Researcher: The target is a DUF309 domain-containing protein from Rhodobacterales: MPALIYPDYAYVPGRTPRHPESLFEALRKSVGADGIPERLMETPAWIAGLSYLEEGFFWEAHEVLEPVWVALAPGSDERELVQALIQLANACLKREMGRPQAVLRICEKTRAHLNSIRVARVMGQSLSDLQETVQALENQAHRDMPNWQENAK

The starting nanobody is: QVQLQESGGGLVQAGGSLRLSCAASGNLFFLSDVGWYRQAPGKERELVAGIDPDERTNYADSVKGRFTISRDNAKNTVYLQMNSLKPEDTAVYYCAVKRKSILLPGSSYEYWGQGTQVTVSS

Folding the sequences together gives this model.
Amino acid sequence: MPALIYPDYAYVPGRTPRHPESLFEALRKSVGADGIPERLMETPAWIAGLSYLEEGFFWEAHEVLEPVWVALAPGSDERELVQALIQLANACLKREMGRPQAVLRICEKTRAHLNSIRVARVMGQSLSDLQETVQALENQAHRDMPNWQENAK
Amino acid sequence: QVQLQESGGGLVQAGGSLRLSCAASGNLFFLSDVGWYRQAPGKERELVAGIDPDERTNYADSVKGRFTISRDNAKNTVYLQMNSLKPEDTAVYYCAVKRKSILLPGSSYEYWGQGTQVTVSS
Repeated sequence: MPALIYPDYAYVPGRTPRHPESLFEALRKSVGADGIPERLMETPAWIAGLSYLEEGFFWEAHEVLEPVWVALAPGSDERELVQALIQLANACLKREMGRPQAVLRICEKTRAHLNSIRVARVMGQSLSDLQETVQALENQAHRDMPNWQENAK
Repeated sequence: QVQLQESGGGLVQAGGSLRLSCAASGNLFFLSDVGWYRQAPGKERELVAGIDPDERTNYADSVKGRFTISRDNAKNTVYLQMNSLKPEDTAVYYCAVKRKSILLPGSSYEYWGQGTQVTVSS
């Protein structure tokens, strides 16, 4: 497997400098015009986007997955999946920014995209695993709320 | 890449206490299963305590009631509070972080620290 190149730091608004806008241009341009999911899964943008998401480069995952999302057919399960991955990255970023209310709102949207998919696996991704991840993120966001009130009974 | 840094090991008399810490780099720590493992001379590495993303815990029988695992997801850190230490607890203690891979369905990533020595003298 070729080694993936990561930027020196994950961008977190308010905590780190912004990346130069051109930093991800080559990755983004690796997505061609055709919307064939199997070919999109072979692009550097897709591979890097999943890798960035797994390694905590959430803003960067969004940047490189966006053209994959654009290339997929509207209404397809594949487009819903990639939108859900982008929203998952956004929710994780908001958590790093200390914004638990935003995390909850984005998790609701992410679940809606995942719920529209009626098959167990899309573009190599397990729907049940993604739902579990969204649930864990929601649970953590509730614990992060400053005035979180626990129902004693 | 997740990097793990253990601390808190050392020499302690039987009956004493130590608190181990494991700081993880990376932003998906809160989604991971985390565990403390130990390996004594001449023995196989064994799970001591585990904690999942929902903070559910499990313990080896040999440490129940004496050891407590906890996590602070805001600091990407897991702790092992070790009380009532016995000479049999002497080992190298390792922190491990495990989570499912998005890239390879059915696969998971497993990251290990370098270990910290705990020595319990009688």

Where does it sit?

Modeller: On a mostly helical surface. The nanobody's CDR3 loop gathers around the target's Glu54, Leu50 and Leu53, while CDR1 reaches the target's Phe58, Arg95 and Gln140. Every structure and binding change here comes from prediction, with no lab measurement. Numbering runs sequentially along each chain, without an antibody scheme.

Researcher: Before I order the nanobody with L28F, R99K and I102L, does the model say they hurt binding?

Modeller: Yes, predicted binding suffers. All three original side chains sit by the target's Glu54, with Arg99 hydrogen-bonding to its backbone. The variant has no reliable pose, so the cause is unclear. The start remains the incumbent, the best design so far, on which each step builds.

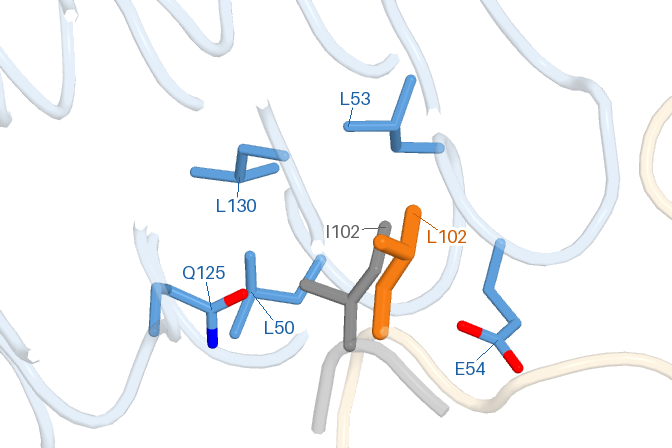
I102L near the target's Leu53 and Glu54, with the old side chain gray, the new one orange and target residues blue. Only one of the repeated predictions is pictured each time, with dashes for its possible hydrogen bonds; the text follows the consensus of the predictions, so the two can differ.

Researcher: True or false: S101T with I102L weakens predicted binding.

Modeller: False; it barely shifts, and neither is kept. Thr101 loses serine's hydrogen bond to the target's Glu54, while Leu102 retains the backbone bond to that residue and packs against the target's Leu53 and Thr133.

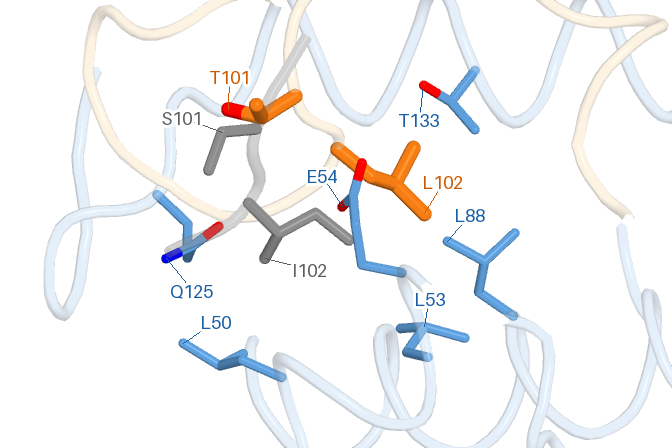
S101T and I102L by the target's Leu53, Glu54 and Thr133.

Researcher: Relative to the incumbent, is L28F with L103P predicted tighter or looser?

Modeller: Looser, with no dependable pose. Leu28 lay against the target's Glu54 and Phe58, and Leu103 made a backbone hydrogen bond to Glu54. Proline lacks an amide hydrogen to donate, which could matter, though neither mutation is isolated.

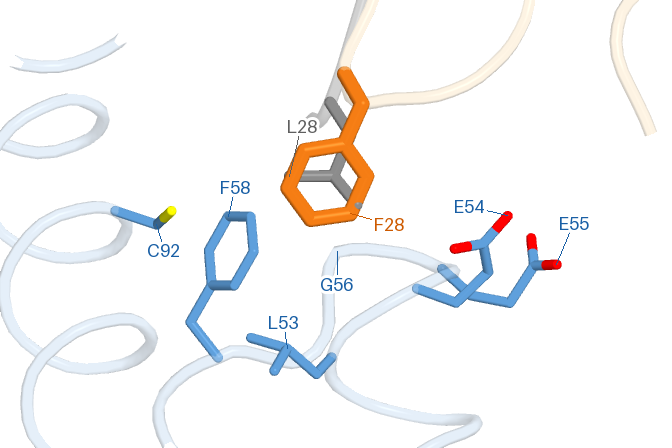
L28F near the target's Glu54 and Phe58.

Researcher: Do S101E and I102G leave predicted binding unchanged?

Modeller: No, it goes down, and the model cannot place the nanobody confidently. Plausibly, glutamate is repelled by the target's Glu54, serine's former partner, while glycine removes the side chain that covered the target's Leu53.

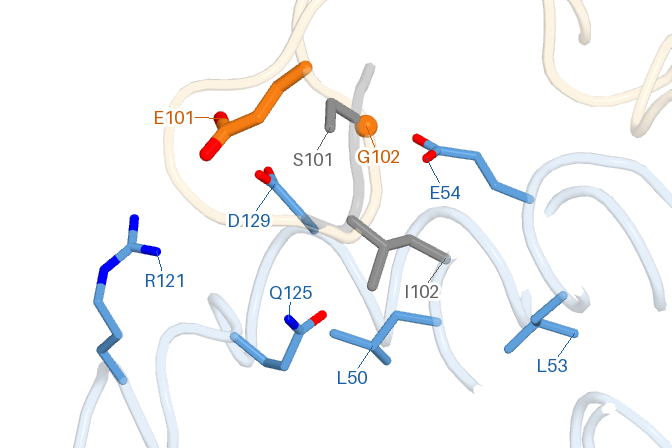
S101E and I102G near the target's Leu53 and Glu54.

Researcher: Should I expect N27D, L28M and I102E to hurt binding?

Modeller: Yes, predicted binding suffers, again without a trustworthy pose. Asn27 touched the target's Glu96 and Ile102 its Glu54, so making both acidic may bring like charges together.

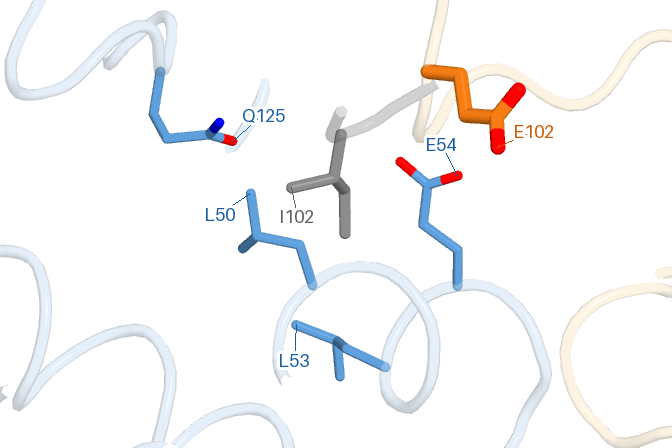
I102E laid onto the earlier pose, near the target's Leu53 and Glu54.

Researcher: True or false: S101H makes a weaker binder in the model.

Modeller: False; predicted binding hardly moves, so the incumbent stays. Histidine only grazes the target's Glu54, and the binder's Lys100 loses its salt bridge to Glu132. Serine's hydrogen bond looks dispensable.

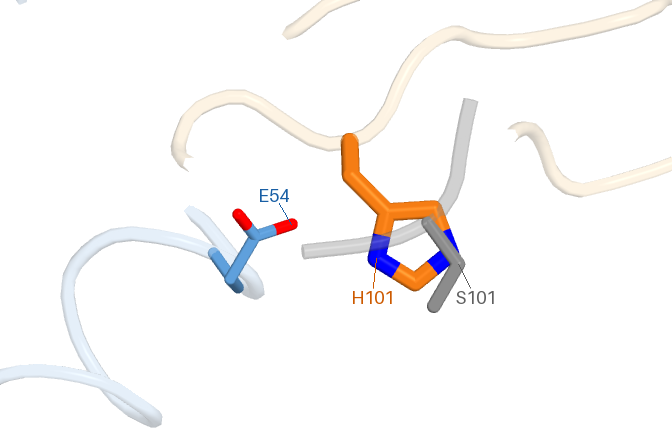
S101H beside the target's Glu54, with the old binder laid onto the new pose.

Researcher: Is S101L predicted tighter or looser?

Modeller: Much tighter, and it becomes the incumbent. Leucine trades the hydrogen bond for light contact with the target's Leu53, Glu54, Leu88, Leu130 and Thr133. That largely greasy patch probably suits a nonpolar side chain. In CDR2, the binder's Asp54 also gains a salt bridge to the target's Arg143.

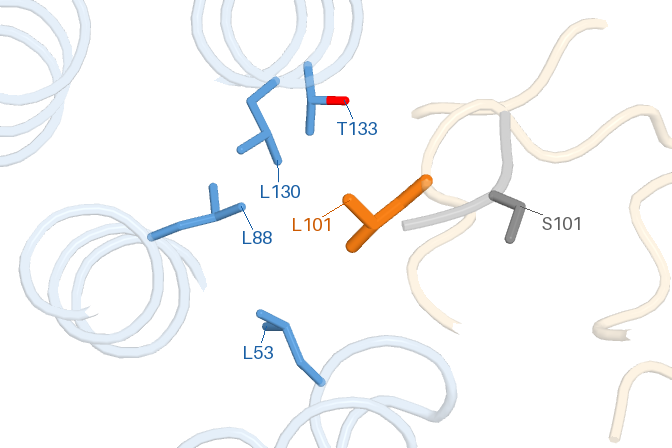
S101L among the target's Leu53, Leu88, Leu130 and Thr133.

Researcher: Do P53I, L104R and Y109K leave computed binding unchanged?

Modeller: No, it rises sharply, and all three carry forward. The pose shifts. Lys109 forms a salt bridge with the target's Glu55, where tyrosine had no steady contact. Arg104 gives up leucine's packing on the target's Ile47, Leu50 and Ser51 and just brushes Asp129, while Ile53 keeps a backbone bond to Arg143. Positive charge may suit this acidic surface, but the credit cannot be divided.

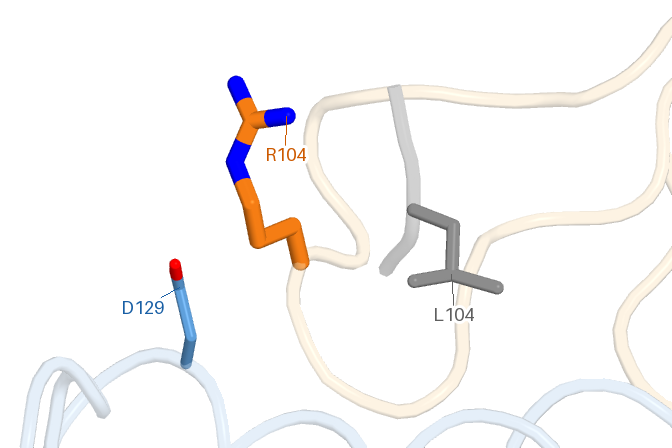
L104R near the target's Asp129.

Researcher: Before I order I53A, R99K and I102L, are they predicted to hurt?

Modeller: Yes, modelled binding suffers. Arg99 had salt bridges to the target's Glu54 and Glu55, whereas lysine scarcely reaches Glu54. Ala53 loses the bond to the target's Arg143. These losses may outweigh Leu102's new packing on the target's Leu88 and Cys92.

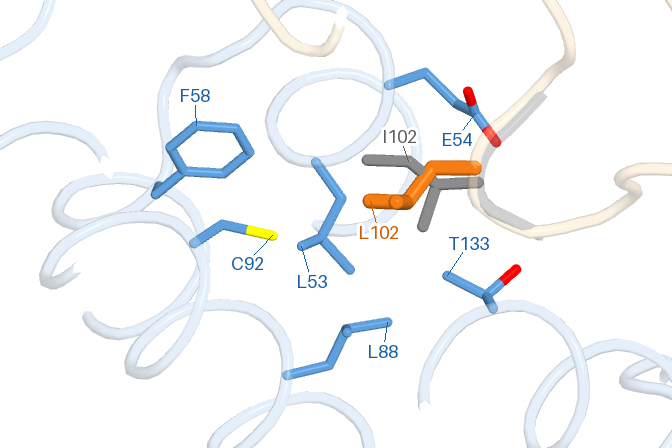
I102L among the target's Leu53, Leu88, Cys92 and Thr133.

Researcher: True or false: F30I weakens predicted binding.

Modeller: True, it becomes weaker. Isoleucine keeps the target's Arg95 and Leu137 and adds Phe58 and Cys92, but leaves Gln140, as does the binder's Asn73. Losing touch with that glutamine may be the cost.

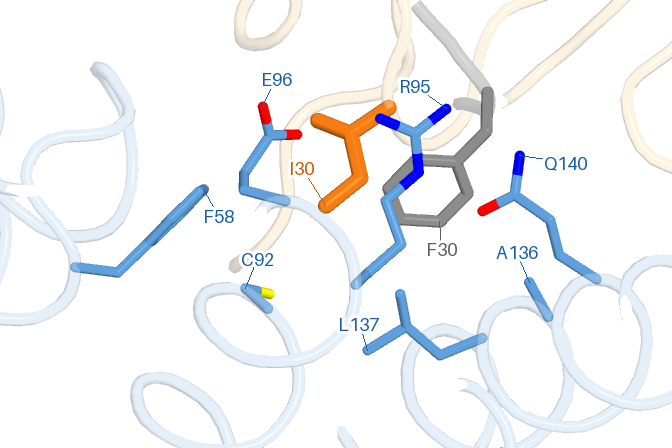
F30I among the target's Phe58, Arg95, Leu137 and Gln140.

Researcher: With I53L, L103M and P105N, is the prediction tighter or looser?

Modeller: Far looser. Ile53 bonded to the target's Arg143, Leu103 packed against Leu50, and Pro105 rested on Asp129 and Glu132. No credible pose emerges to show what replaces these contacts.

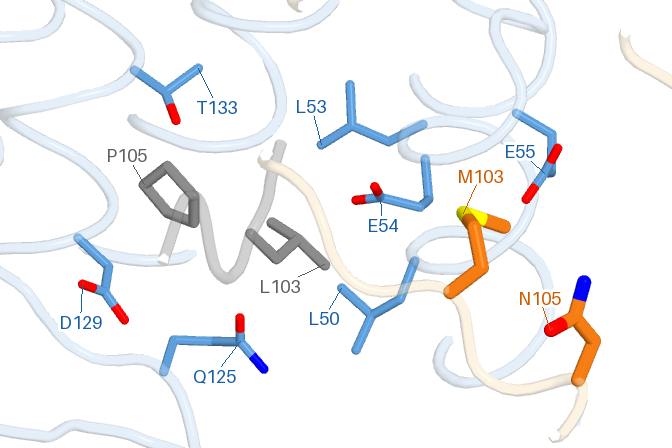
L103M and P105N laid onto the earlier pose, near the target's Leu50, Glu54 and Asp129.

Researcher: Do F30Y, D54E and L101P leave predicted binding unchanged?

Modeller: No, it drops steeply. Tyr30 keeps phenylalanine's contacts, and the binder's new Glu54 bonds to the target's Asn139 and Arg143. But Pro101 loses most of leucine's packing on the target's Glu54, and Lys109's salt bridge disappears. Proline may distort CDR3, though it is not tested alone.

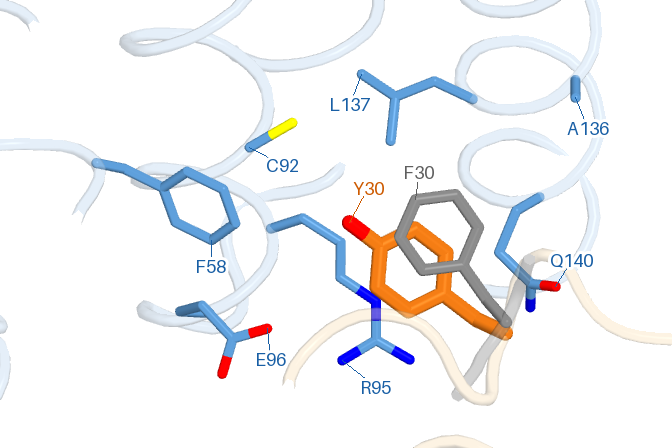
F30Y beside the target's Arg95, Leu137 and Gln140.

Researcher: Is L103I expected to hurt binding?

Modeller: Yes, predicted binding suffers badly. Isoleucine keeps both the packing on the target's Leu50 and the backbone bond to Glu54, so the contacts don't explain it. Branching closer to the backbone might strain the loop.

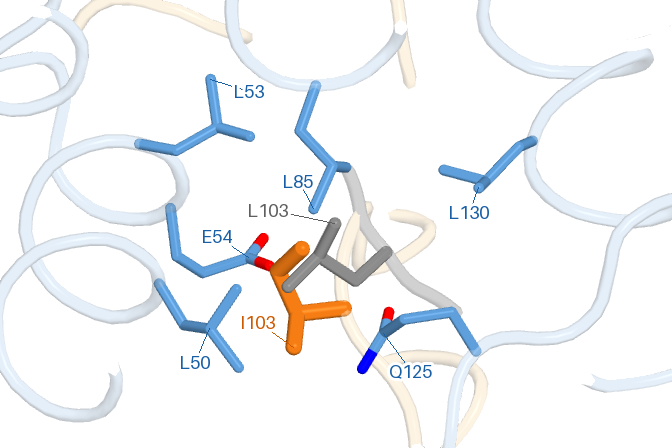
L103I by the target's Leu50 and Glu54.

Researcher: True or false: P105N alone weakens modelled binding.

Modeller: True, it becomes much weaker, although asparagine still lies against the target's Asp129 and Glu132 and adds a hydrogen bond to Thr133. I infer that proline's rigidity helps hold CDR3 in shape.

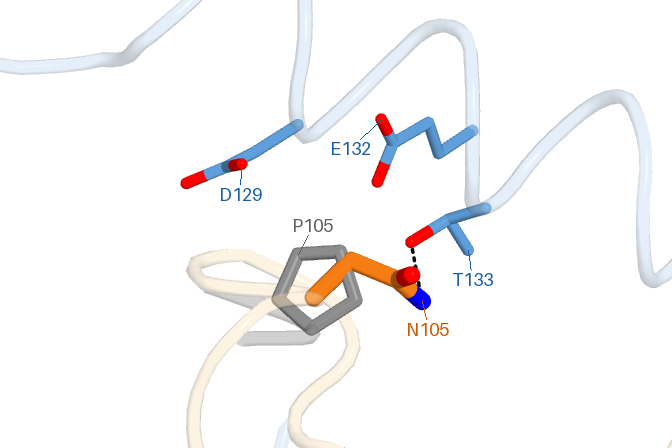
P105N by the target's Asp129, Glu132 and Thr133.

Researcher: Is the F30G, R99Y and K109Y variant predicted tighter or looser?

Modeller: Much looser. The two tyrosines eliminate the salt bridges to the target's Glu54 and Glu55, and Gly30 swaps side-chain packing for backbone bonds to Arg95 and Gln140. Lost charge pairing is a plausible contributor.

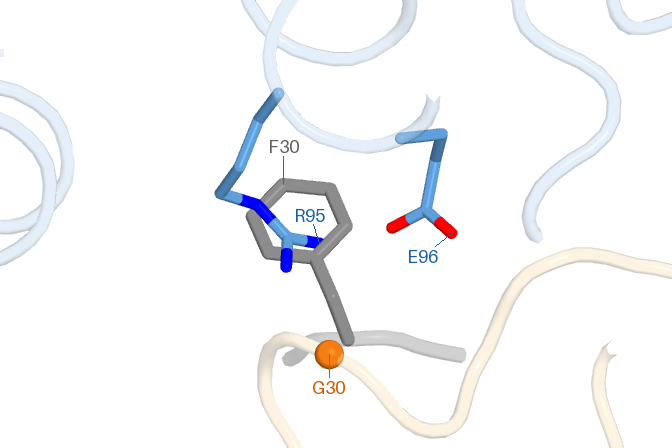
F30G near the target's Arg95 and Glu96.

Researcher: Do F30E and L31G leave predicted binding unchanged?

Modeller: No, it goes up, making this the incumbent. Glu30 stays against the target's Arg95 and hydrogen-bonds to Gln140, despite the like charge of Asp144 nearby. Position 31 makes little contact before or after. The pose shifts, bringing the binder's framework Val2 onto the target's Tyr6, Glu55 and Phe57. The gain could come from either mutation or both.

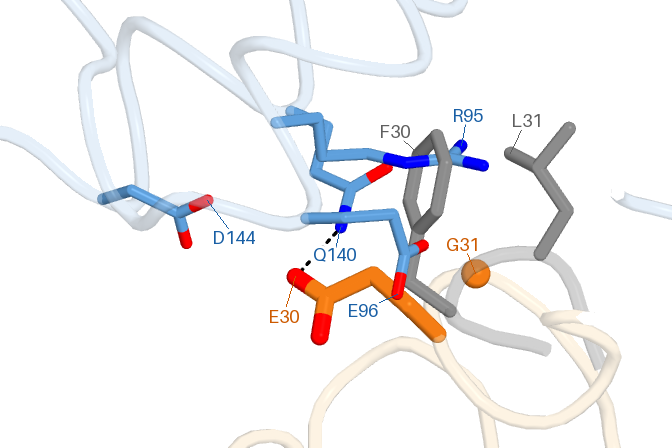
F30E and L31G near the target's Arg95, Gln140 and Asp144.

Researcher: Before I order N27I with I102Y, does the model say they hurt?

Modeller: Yes, predicted binding suffers greatly. Ile27 loses asparagine's hydrogen bonds to the target's Gly56. Tyr102 reaches the target's Phe58, Cys92 and Arg95 but abandons Leu53 and Leu88, perhaps being too bulky to sit there. The pose moves and Val2's contacts go.

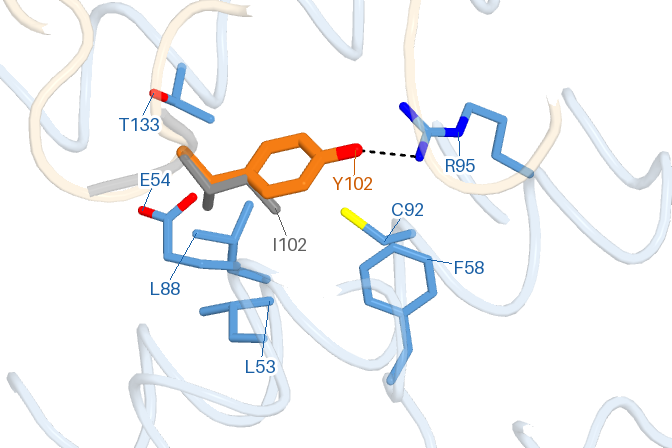
I102Y among the target's Leu53, Phe58, Leu88 and Arg95.

Researcher: True or false: G26E, L28S and L101F weaken predicted binding.

Modeller: True, by a wide margin. Phe101 packs against the target's Glu54 as leucine did, but Ser28 loses leucine's hold on the target's Glu55, and Glu26 puts negative charge near that same residue. Val2's contacts vanish too, so trouble around CDR1 seems plausible.

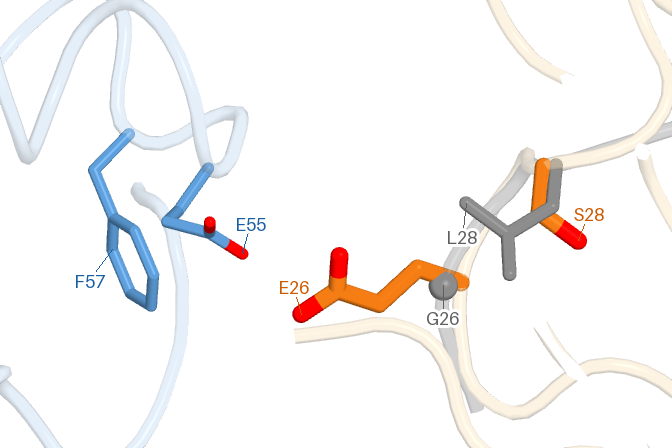
G26E and L28S near the target's Glu55 and Phe57.

Researcher: Which design comes out best overall?

Modeller: The one carrying F30E, L31G, P53I, S101L, L104R and Y109K, predicted to bind far better than the start, with a confidently modelled interface: QVQLQESGGGLVQAGGSLRLSCAASGNLFEGSDVGWYRQAPGKERELVAGIDIDERTNYADSVKGRFTISRDNAKNTVYLQMNSLKPEDTAVYYCAVKRKLILRPGSSKEYWGQGTQVTVSS

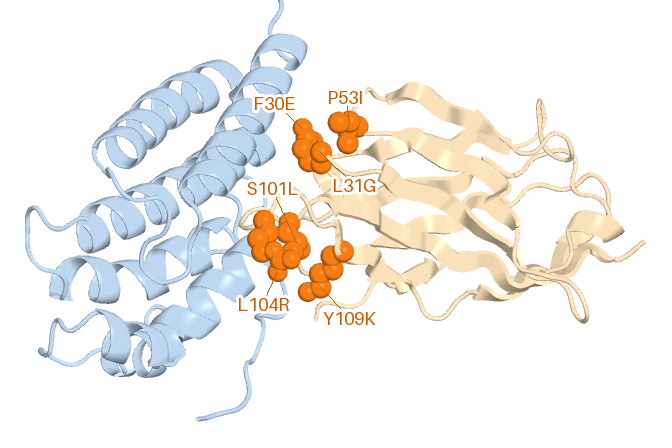
The final complex, target pale blue and binder pale orange, with side chains that differ from the start as orange spheres.

Researcher: So what does this target want from a binder?

Modeller: The predictions favor a nonpolar CDR3 stretch, Leu101, Ile102 and Leu103, over the target's Leu50, Leu53, Glu54 and Leu88, with backbone hydrogen bonds to Glu54. Single mutations support leucine at 101 and 103 and proline at 105.

Evidence from combined mutations favors Arg99 and Lys109 facing the target's Glu54 and Glu55, Asn27 bonding to its Gly56, and Leu28 against its Glu55. At position 30, the favored design has a glutamate reaching the target's Arg95 and Gln140, paired with glycine at 31.

The predictions argue against isoleucine at 30 or 103 and asparagine at 105. Less certainly, they disfavor proline at 101 or 103, acidic residues near the target's Glu54 and Glu55, and removing the positive charges that face them.